Shaping a nanobody against enolase-phosphatase E1

A lysine on a helix near the C-terminus is the most distinctive residue of the site considered here, on enolase-phosphatase E1 from Clastoptera arizonana. Both its charge and its backbone are engaged by the framework of the starting nanobody. Nothing is measured in the laboratory: every structure and every outcome is computed.

The target sequence is MLNYAKYKCVFDLYFSIYDDVEPCLQKWKNLGKSICVYSSGSVQAQKLLFGKTEKGNLLPLFSAYFDTNVGQKIESKSYTRIAQKLNCQPKDILFLTDVSKEARAAAEAGLQAVLLSRPGNAPLSSQDYKDFLVISNFNELNVL

The starting binder is EVQLVESGGGLVQAGGSLRLSCVASGIAFSDLYLAWYRQPPGNERDWVATILPLSTHYADSVKGRFTVSRDNAKNTLYLQMNSLEPEDTATYYCWDWLRKIWGQGTLVTVSS

Co-folded model of the target and the binder:
């Protein structure tokens, strides 16, 4: 139980456009989760976008920011480096993405990868459902 | 410790129905992210369905024939299997996504 109580949560910047994201991040932070961003957009761009959103300034929610300076999102070594920079074991990192190749790279590095199936996105494959926990939105992660 | 125990498997004729159960112990059922998988004889394990607190997802091969449900009071996940075909013959397993725990499996044999 409480596996999520130990996790550092890492997600991509573009998830911020969905209405479920900000309330869930606030809930997770209040439960003591460390929340990090990993995006192909530069750390500077990430901070600009999160500093002024429709939901206000979200920067206080985040503990760390990563971009492609740590590596490409489809390379497993990138996630190994993230775990090292966060000073935690890969298995203690929950990585949220809607890109199958990213989830596979993260899982190869030992992270707990979860795939998002958002409305309007290309369907995930049967293999994706076989290999990963697939959720439709952040509310489906019960972090009690 | 968390344990998953499947039951309800058996021999059934094609076209028939069967309901499998997966009883979870050692944790509150509302915290479980579970799936059903099956392994046909001599083949690799295949995904059947995933159940989340507010949604379910099914493999195309079982959609419309199989239904997942849960009874939180009994800490039990169900797989209702209708219109069974010989291709559904397999050992069926319950899987916990977060804890990476398998049950022991229950054998379903569908005969013509």
């Amino acid at each position: 139980m409480l596996n999520y109580a130990k996790y550092k949560c890492v997600f991509d910047l573009y998830f911020s456009i969905y209405d479920d994201v900000e309330p869930c991040l606030q809930k997770w932070k209040n439960l003591g989760k460390s929340i990090c961003v990993y995006s192909s957009g530069s750390v500077q761009a990430q901070k600009l976008l999160f500093g002024k959103t429709e939901k206000g300034n979200l920067l206080p929610l985040f503990s760390a920011y990563f971009d492609t300076n740590v590596g490409q999102k489809i390379e497993s070594k990138s996630y190994t480096r993230i775990a090292q920079k966060l000073n935690c074991q890969p298995k203690d990192i929950l990585f949220l993405t809607d890109v199958s190749k990213e989830a596979r790279a993260a899982a190869e590095a030992g992270l707990q990868a979860v795939l998002l199936s958002r409305p309007g996105n290309a369907p995930l494959s049967s293999q994706d459902y076989k290999d990963f926990l697939v959720i439709s939105n952040f509310n489906e992660l019960n972090v009690l | 410790e968390v344990q998953l125990v499947e039951s309800g498997g058996g021999l059934v004729q094609a076209g028939g129905s069967l309901r499998l159960s997966c009883v979870a112990s050692g944790i509150a059922f509302s915290d479980l992210y579970l799936a059903w998988y099956r392994q046909p004889p001599g083949n690799e394990r295949d995904w059947v369905a995933t159940i989340l607190p507010l949604s379910t997802h099914y493999a195309d091969s079982v959609k419309g024939r199989f239904t997942v449900s849960r009874d939180n009071a009994k800490n039990t996940l169900y797989l209702q299997m209708n219109s069974l075909e010989p291709e559904d013959t397999a050992t069926y397993y319950c899987w916990d996504w977060l804890r990476k725990i398998w049950g022991q499996g229950t054998l379903v044999t569908v005969s013509s």

Numbering is sequential along each chain, following no antibody scheme. The lysine is target Lys130, which forms salt bridges with binder Glu44 and Asp46, while the binder's CDR loops meet the stretch from Asp131 to Asn142 and the target's N-terminus. Each step edits the incumbent, the best design so far, and is compared with it.

The first step changes leucine 54 to arginine in CDR2, where the leucine grazes target Glu140. Predicted affinity turns out lower, and the edit is dropped. The arginine hydrogen bonds to the backbone of target Asn139, but binder Leu52 loses its packing against target Ile135. The new polar contact apparently does not repay that hydrophobic loss.

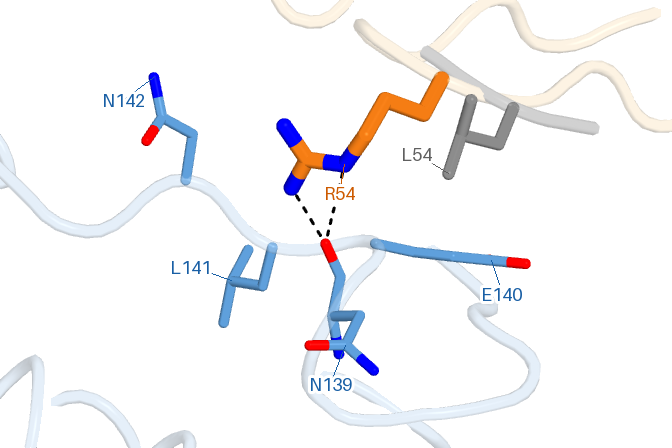
Leucine 54 to arginine beside target Asn139 and Glu140, with the old side chain gray, the new one orange and target residues blue. In every panel, a dashed line is a polar contact in that particular model; the text counts only contacts that most of the models share.

The next step changes arginine 99 to tyrosine in CDR3, where the arginine only brushes target Asn3. The variant is predicted to engage the target about as strongly as the incumbent, which stays. The tyrosine rests on target Met1, and binder Leu54 and Ser55 gain contacts with target Glu140, to no evident benefit.

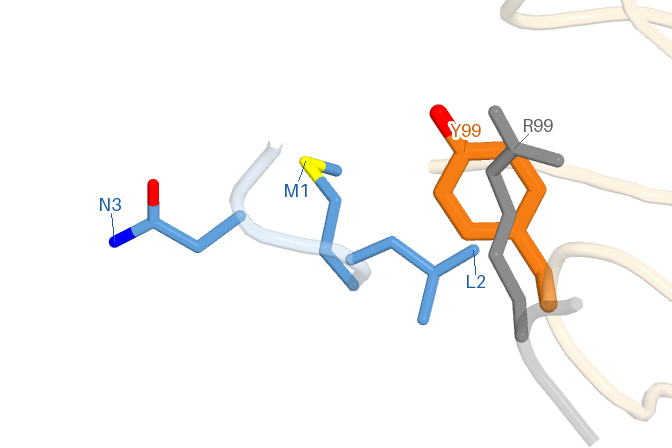
Arginine 99 to tyrosine near target Met1, Leu2 and Asn3.

Changing arginine 99 to lysine keeps the positive charge near target Asn3. The edit is neutral for predicted binding and is not kept. The lysine finds no lasting partner, although binder Leu98 now meets target Leu2. The arginine's guanidinium group seems dispensable.

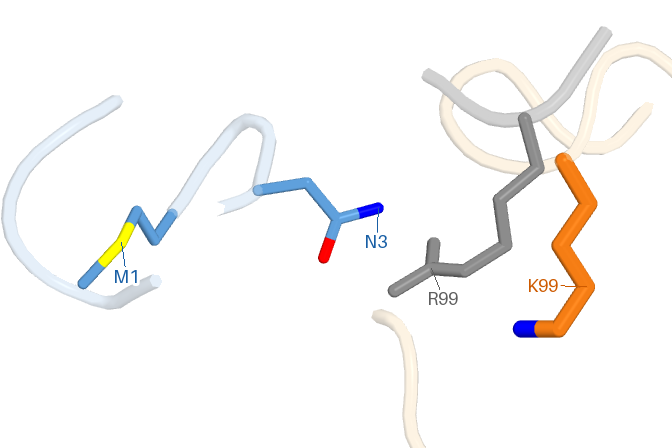
Arginine 99 to lysine near target Met1 and Asn3.

Also in CDR3, tryptophan 97 to alanine replaces a ring that lies against target Asp131, Phe132 and Leu133. Computed affinity falls sharply, and the incumbent stands. No reliable binding arrangement emerges, which suggests that the broad indole ring anchors the complex in a way a methyl group cannot.

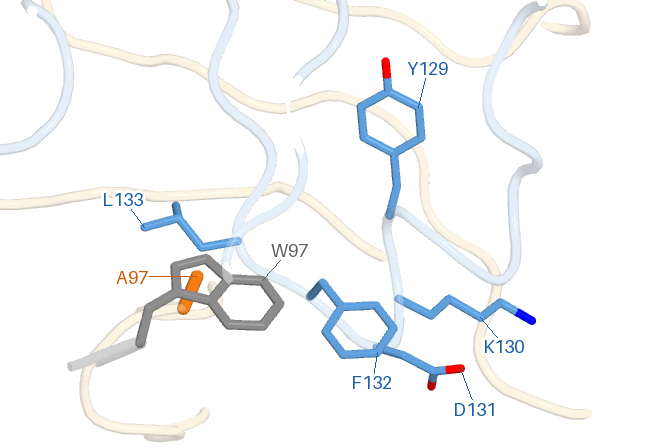
Tryptophan 97 to alanine beside target Asp131, Phe132 and Leu133.

Arginine 99 to methionine removes the charge from the side chain that brushes target Asn3. This variant is expected to bind about as well as the incumbent and is set aside. Methionine makes no persistent contact. With aromatic, charged and nonpolar residues faring alike, position 99 appears peripheral.

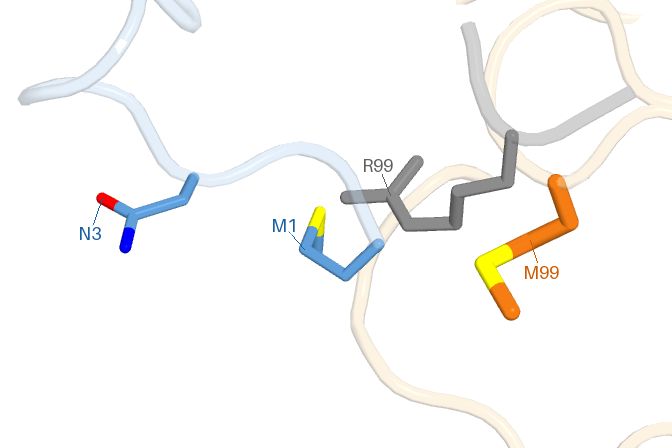
Arginine 99 to methionine near target Met1 and Asn3.

In CDR1, phenylalanine 29 to leucine alters a residue with no stable target contact. The edit is favorable for predicted binding and becomes part of the incumbent. The leucine makes no stable contact either, but in CDR2 Pro53 and Leu54 now pack against target Glu140, and Ser55 gains a backbone hydrogen bond to it. The loops may settle differently, though the contacts do not fully explain the gain: similar ones accompany Tyr99 without benefit.

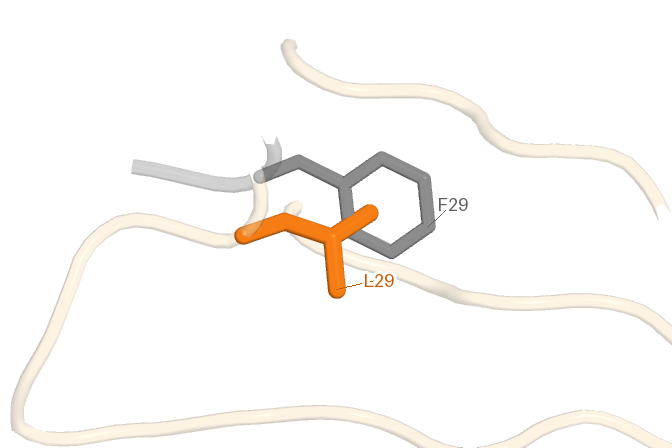
Phenylalanine 29 to leucine, with no target residue close enough to be drawn.

Proline 53 to leucine changes one of the CDR2 residues now resting on target Glu140. Modelled affinity turns out lower, so the proline remains. The leucine gives up that packing and merely skims target Asn139. Proline's restricted backbone may help hold the loop against the glutamate.

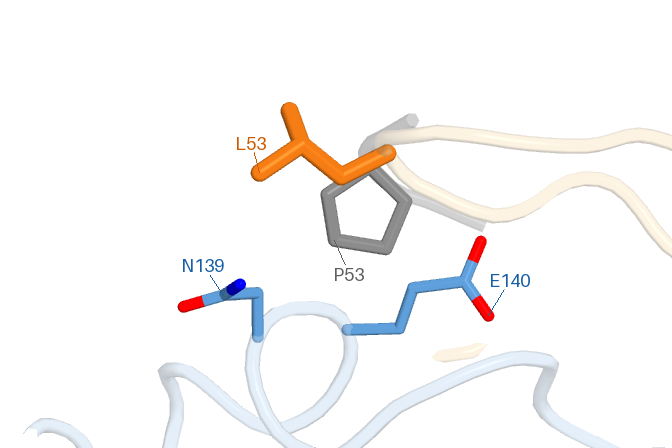
Proline 53 to leucine beside target Asn139 and Glu140.

The following step changes leucine 98 to phenylalanine in CDR3, where the incumbent makes a backbone hydrogen bond to target Gln112. The variant is predicted to engage the target far more strongly, and it becomes the incumbent, retaining Leu29. The hydrogen bond persists, and the ring packs against target Leu94, Val114 and Leu133. The larger, flat side chain probably covers a hydrophobic patch that leucine leaves unused.

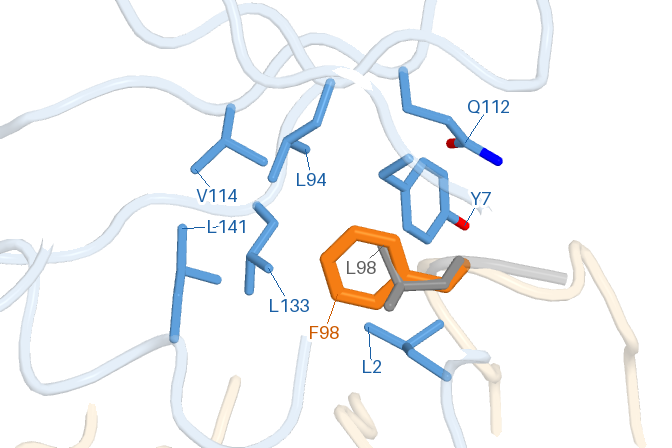
Leucine 98 to phenylalanine among target Leu94, Gln112, Val114 and Leu133.

Tryptophan 97 to glycine removes the side chain lying along target Asp131, Phe132 and Leu133. The edit is strongly unfavorable for predicted binding and is discarded. As with alanine, no dependable complex forms, so Phe98 apparently cannot compensate for the missing ring next door.

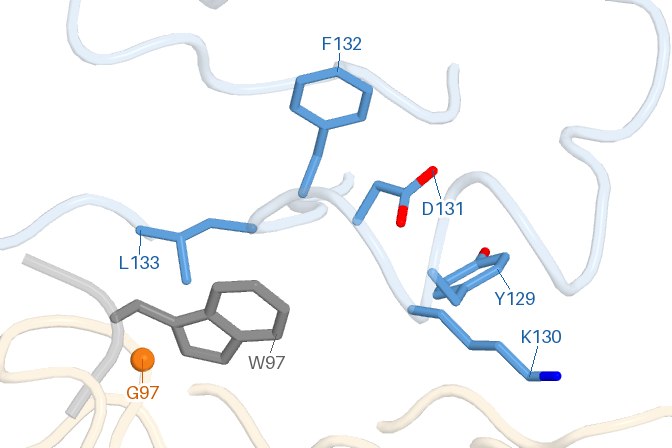
Tryptophan 97 to glycine beside target Asp131, Phe132 and Leu133.

In CDR1, tyrosine 33 to phenylalanine removes a hydroxyl. The tyrosine packs against target Leu133 and Leu141, and hydrogen bonds to the backbones of Glu140 and Asn142 and to the Asn142 side chain. Predicted affinity comes out lower, and the tyrosine stays. Phenylalanine keeps both leucine contacts and adds target Tyr4, but the hydrogen bonds disappear. The hydroxyl likely fastens the ring to the polar edge of this hydrophobic surface.

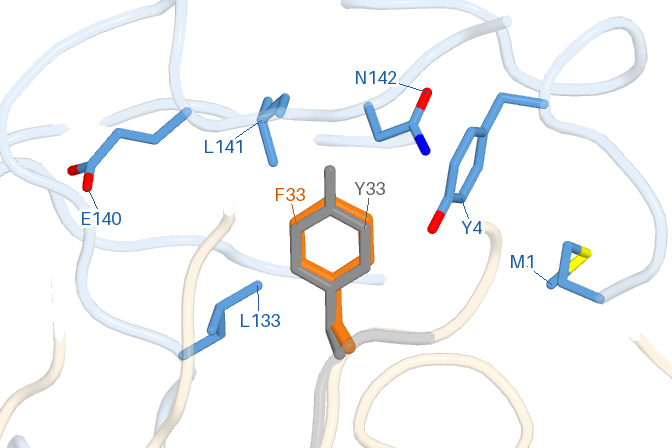
Tyrosine 33 to phenylalanine near target Leu133, Glu140, Leu141 and Asn142.

Phenylalanine 98 to histidine exchanges the ring that contacts target Leu94, Val114 and Leu133 and whose residue bonds to Gln112. The variant is modelled as binding far less strongly than the incumbent and is not adopted. Histidine loses all these contacts and lies against target Tyr4 instead. Aromaticity alone seems insufficient, since a smaller, polar ring is poorly matched to three aliphatic side chains.

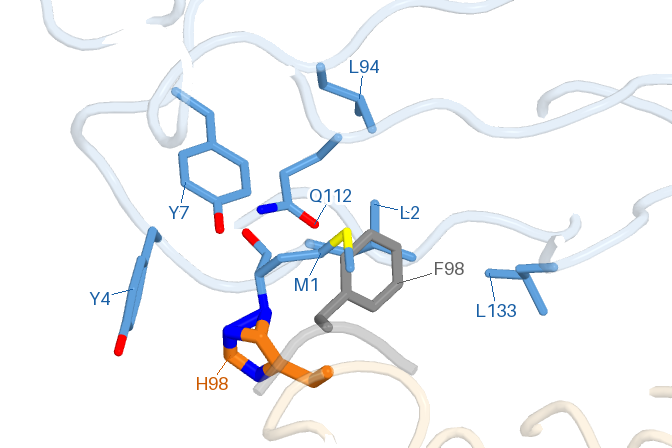
Phenylalanine 98 to histidine near target Tyr4, Leu94, Gln112 and Leu133.

Isoleucine 27 to phenylalanine enlarges a CDR1 residue that has no regular contact with the target. The edit is neutral for computed binding, leaving the incumbent in place. The ring reaches target Leu2, but, as with Tyr99, packing against the N-terminus seems to add little, perhaps because chain ends are often mobile.

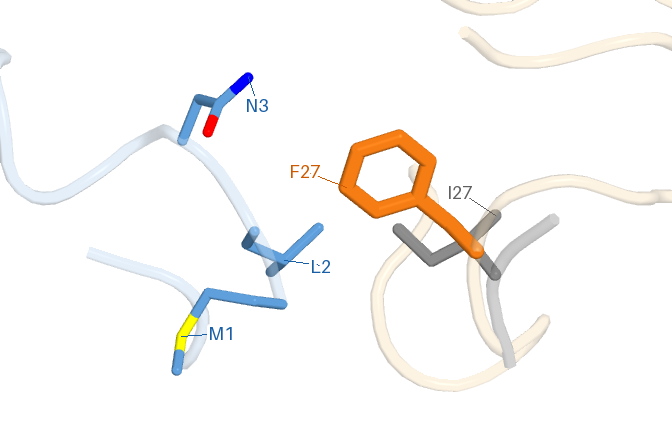
Isoleucine 27 to phenylalanine near target Met1, Leu2 and Asn3.

Tryptophan 97 to phenylalanine places a smaller aromatic group against target Asp131, Phe132 and Leu133. Expected affinity is lower, and the tryptophan is retained. Phenylalanine still packs against Phe132 and Leu133 but no longer against Asp131. A single ring apparently preserves the arrangement while covering too little of this stretch.

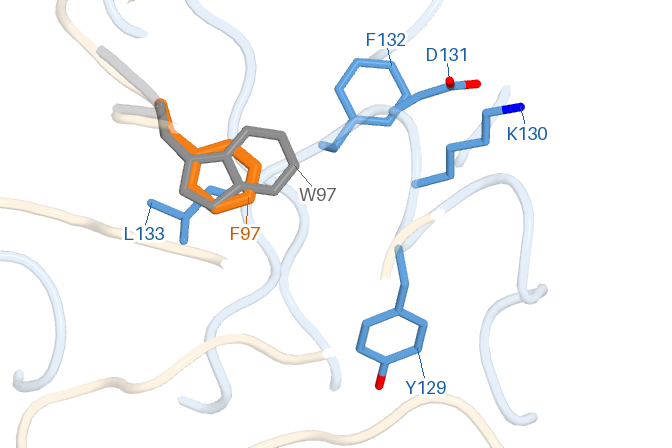
Tryptophan 97 to phenylalanine beside target Asp131, Phe132 and Leu133.

Tryptophan 97 to glutamine offers the same three target residues an amide. The variant is predicted to engage the target much less strongly than the incumbent, which is kept. No credible bound structure results, suggesting that hydrogen-bonding capacity is no substitute for a flat, nonpolar face.

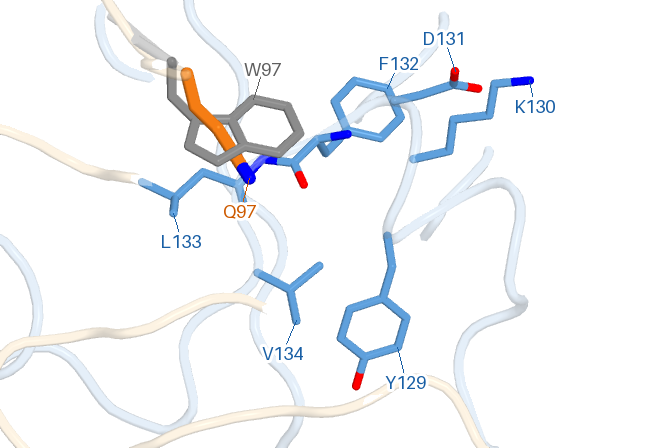
Tryptophan 97 to glutamine near target Asp131, Phe132 and Leu133.

Tryptophan 97 to lysine puts a positive charge where the indole meets target Asp131, Phe132 and Leu133. The edit is strongly unfavorable for predicted binding and is rejected. Although lysine could in principle pair with the aspartate, the binder again finds no well-defined placement. Across these variants, the requirement appears to be aromatic surface.

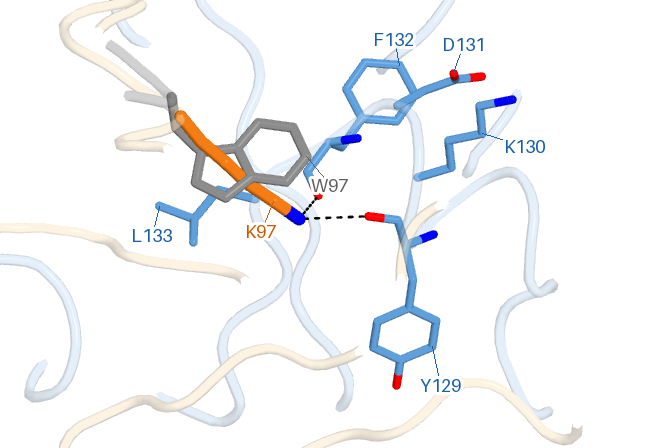
Tryptophan 97 to lysine beside target Asp131, Phe132 and Leu133.

The best design overall carries two edits, phenylalanine 29 to leucine and leucine 98 to phenylalanine. It is predicted to bind far better than the start, with a confidently modelled interface.

Its sequence is EVQLVESGGGLVQAGGSLRLSCVASGIALSDLYLAWYRQPPGNERDWVATILPLSTHYADSVKGRFTVSRDNAKNTLYLQMNSLEPEDTATYYCWDWFRKIWGQGTLVTVSS

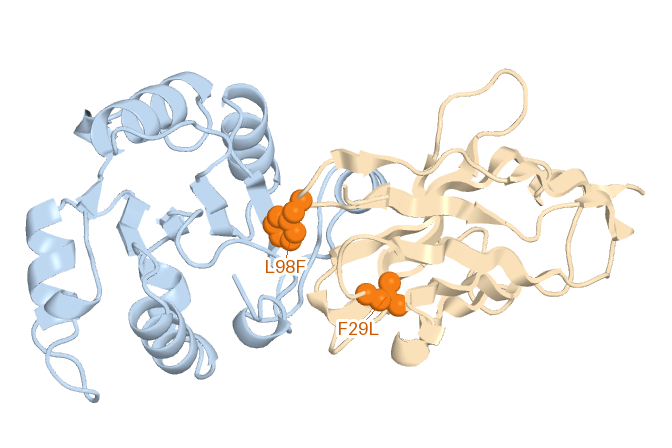
The final complex, with the target pale blue, the binder pale orange and the side chains that differ from the start as orange spheres.

Against this target, the predictions favor three aromatic binder residues gathered around target Leu133. Position 97 needs a broad ring, with tryptophan the best of those tried, along target Asp131 and Phe132. Position 98 favors a nonpolar phenyl ring against target Leu94 and Val114. Position 33 favors tyrosine, which combines packing on target Leu141 with hydrogen bonds to Glu140 and Asn142.

Around this core, the predictions favor binder Pro53 and Leu54 near target Glu140, and leucine at position 29, whose effect seems indirect. Binder Tyr37, Arg45, Asp46 and Trp47 hold target Lys130 in the model, though no edit tests them. Positions 27 and 99 tolerate the changes tried without predicted gain. The substitutions to avoid are small, polar or charged residues at 97, histidine at 98, loss of the hydroxyl at 33, leucine at 53 and arginine at 54.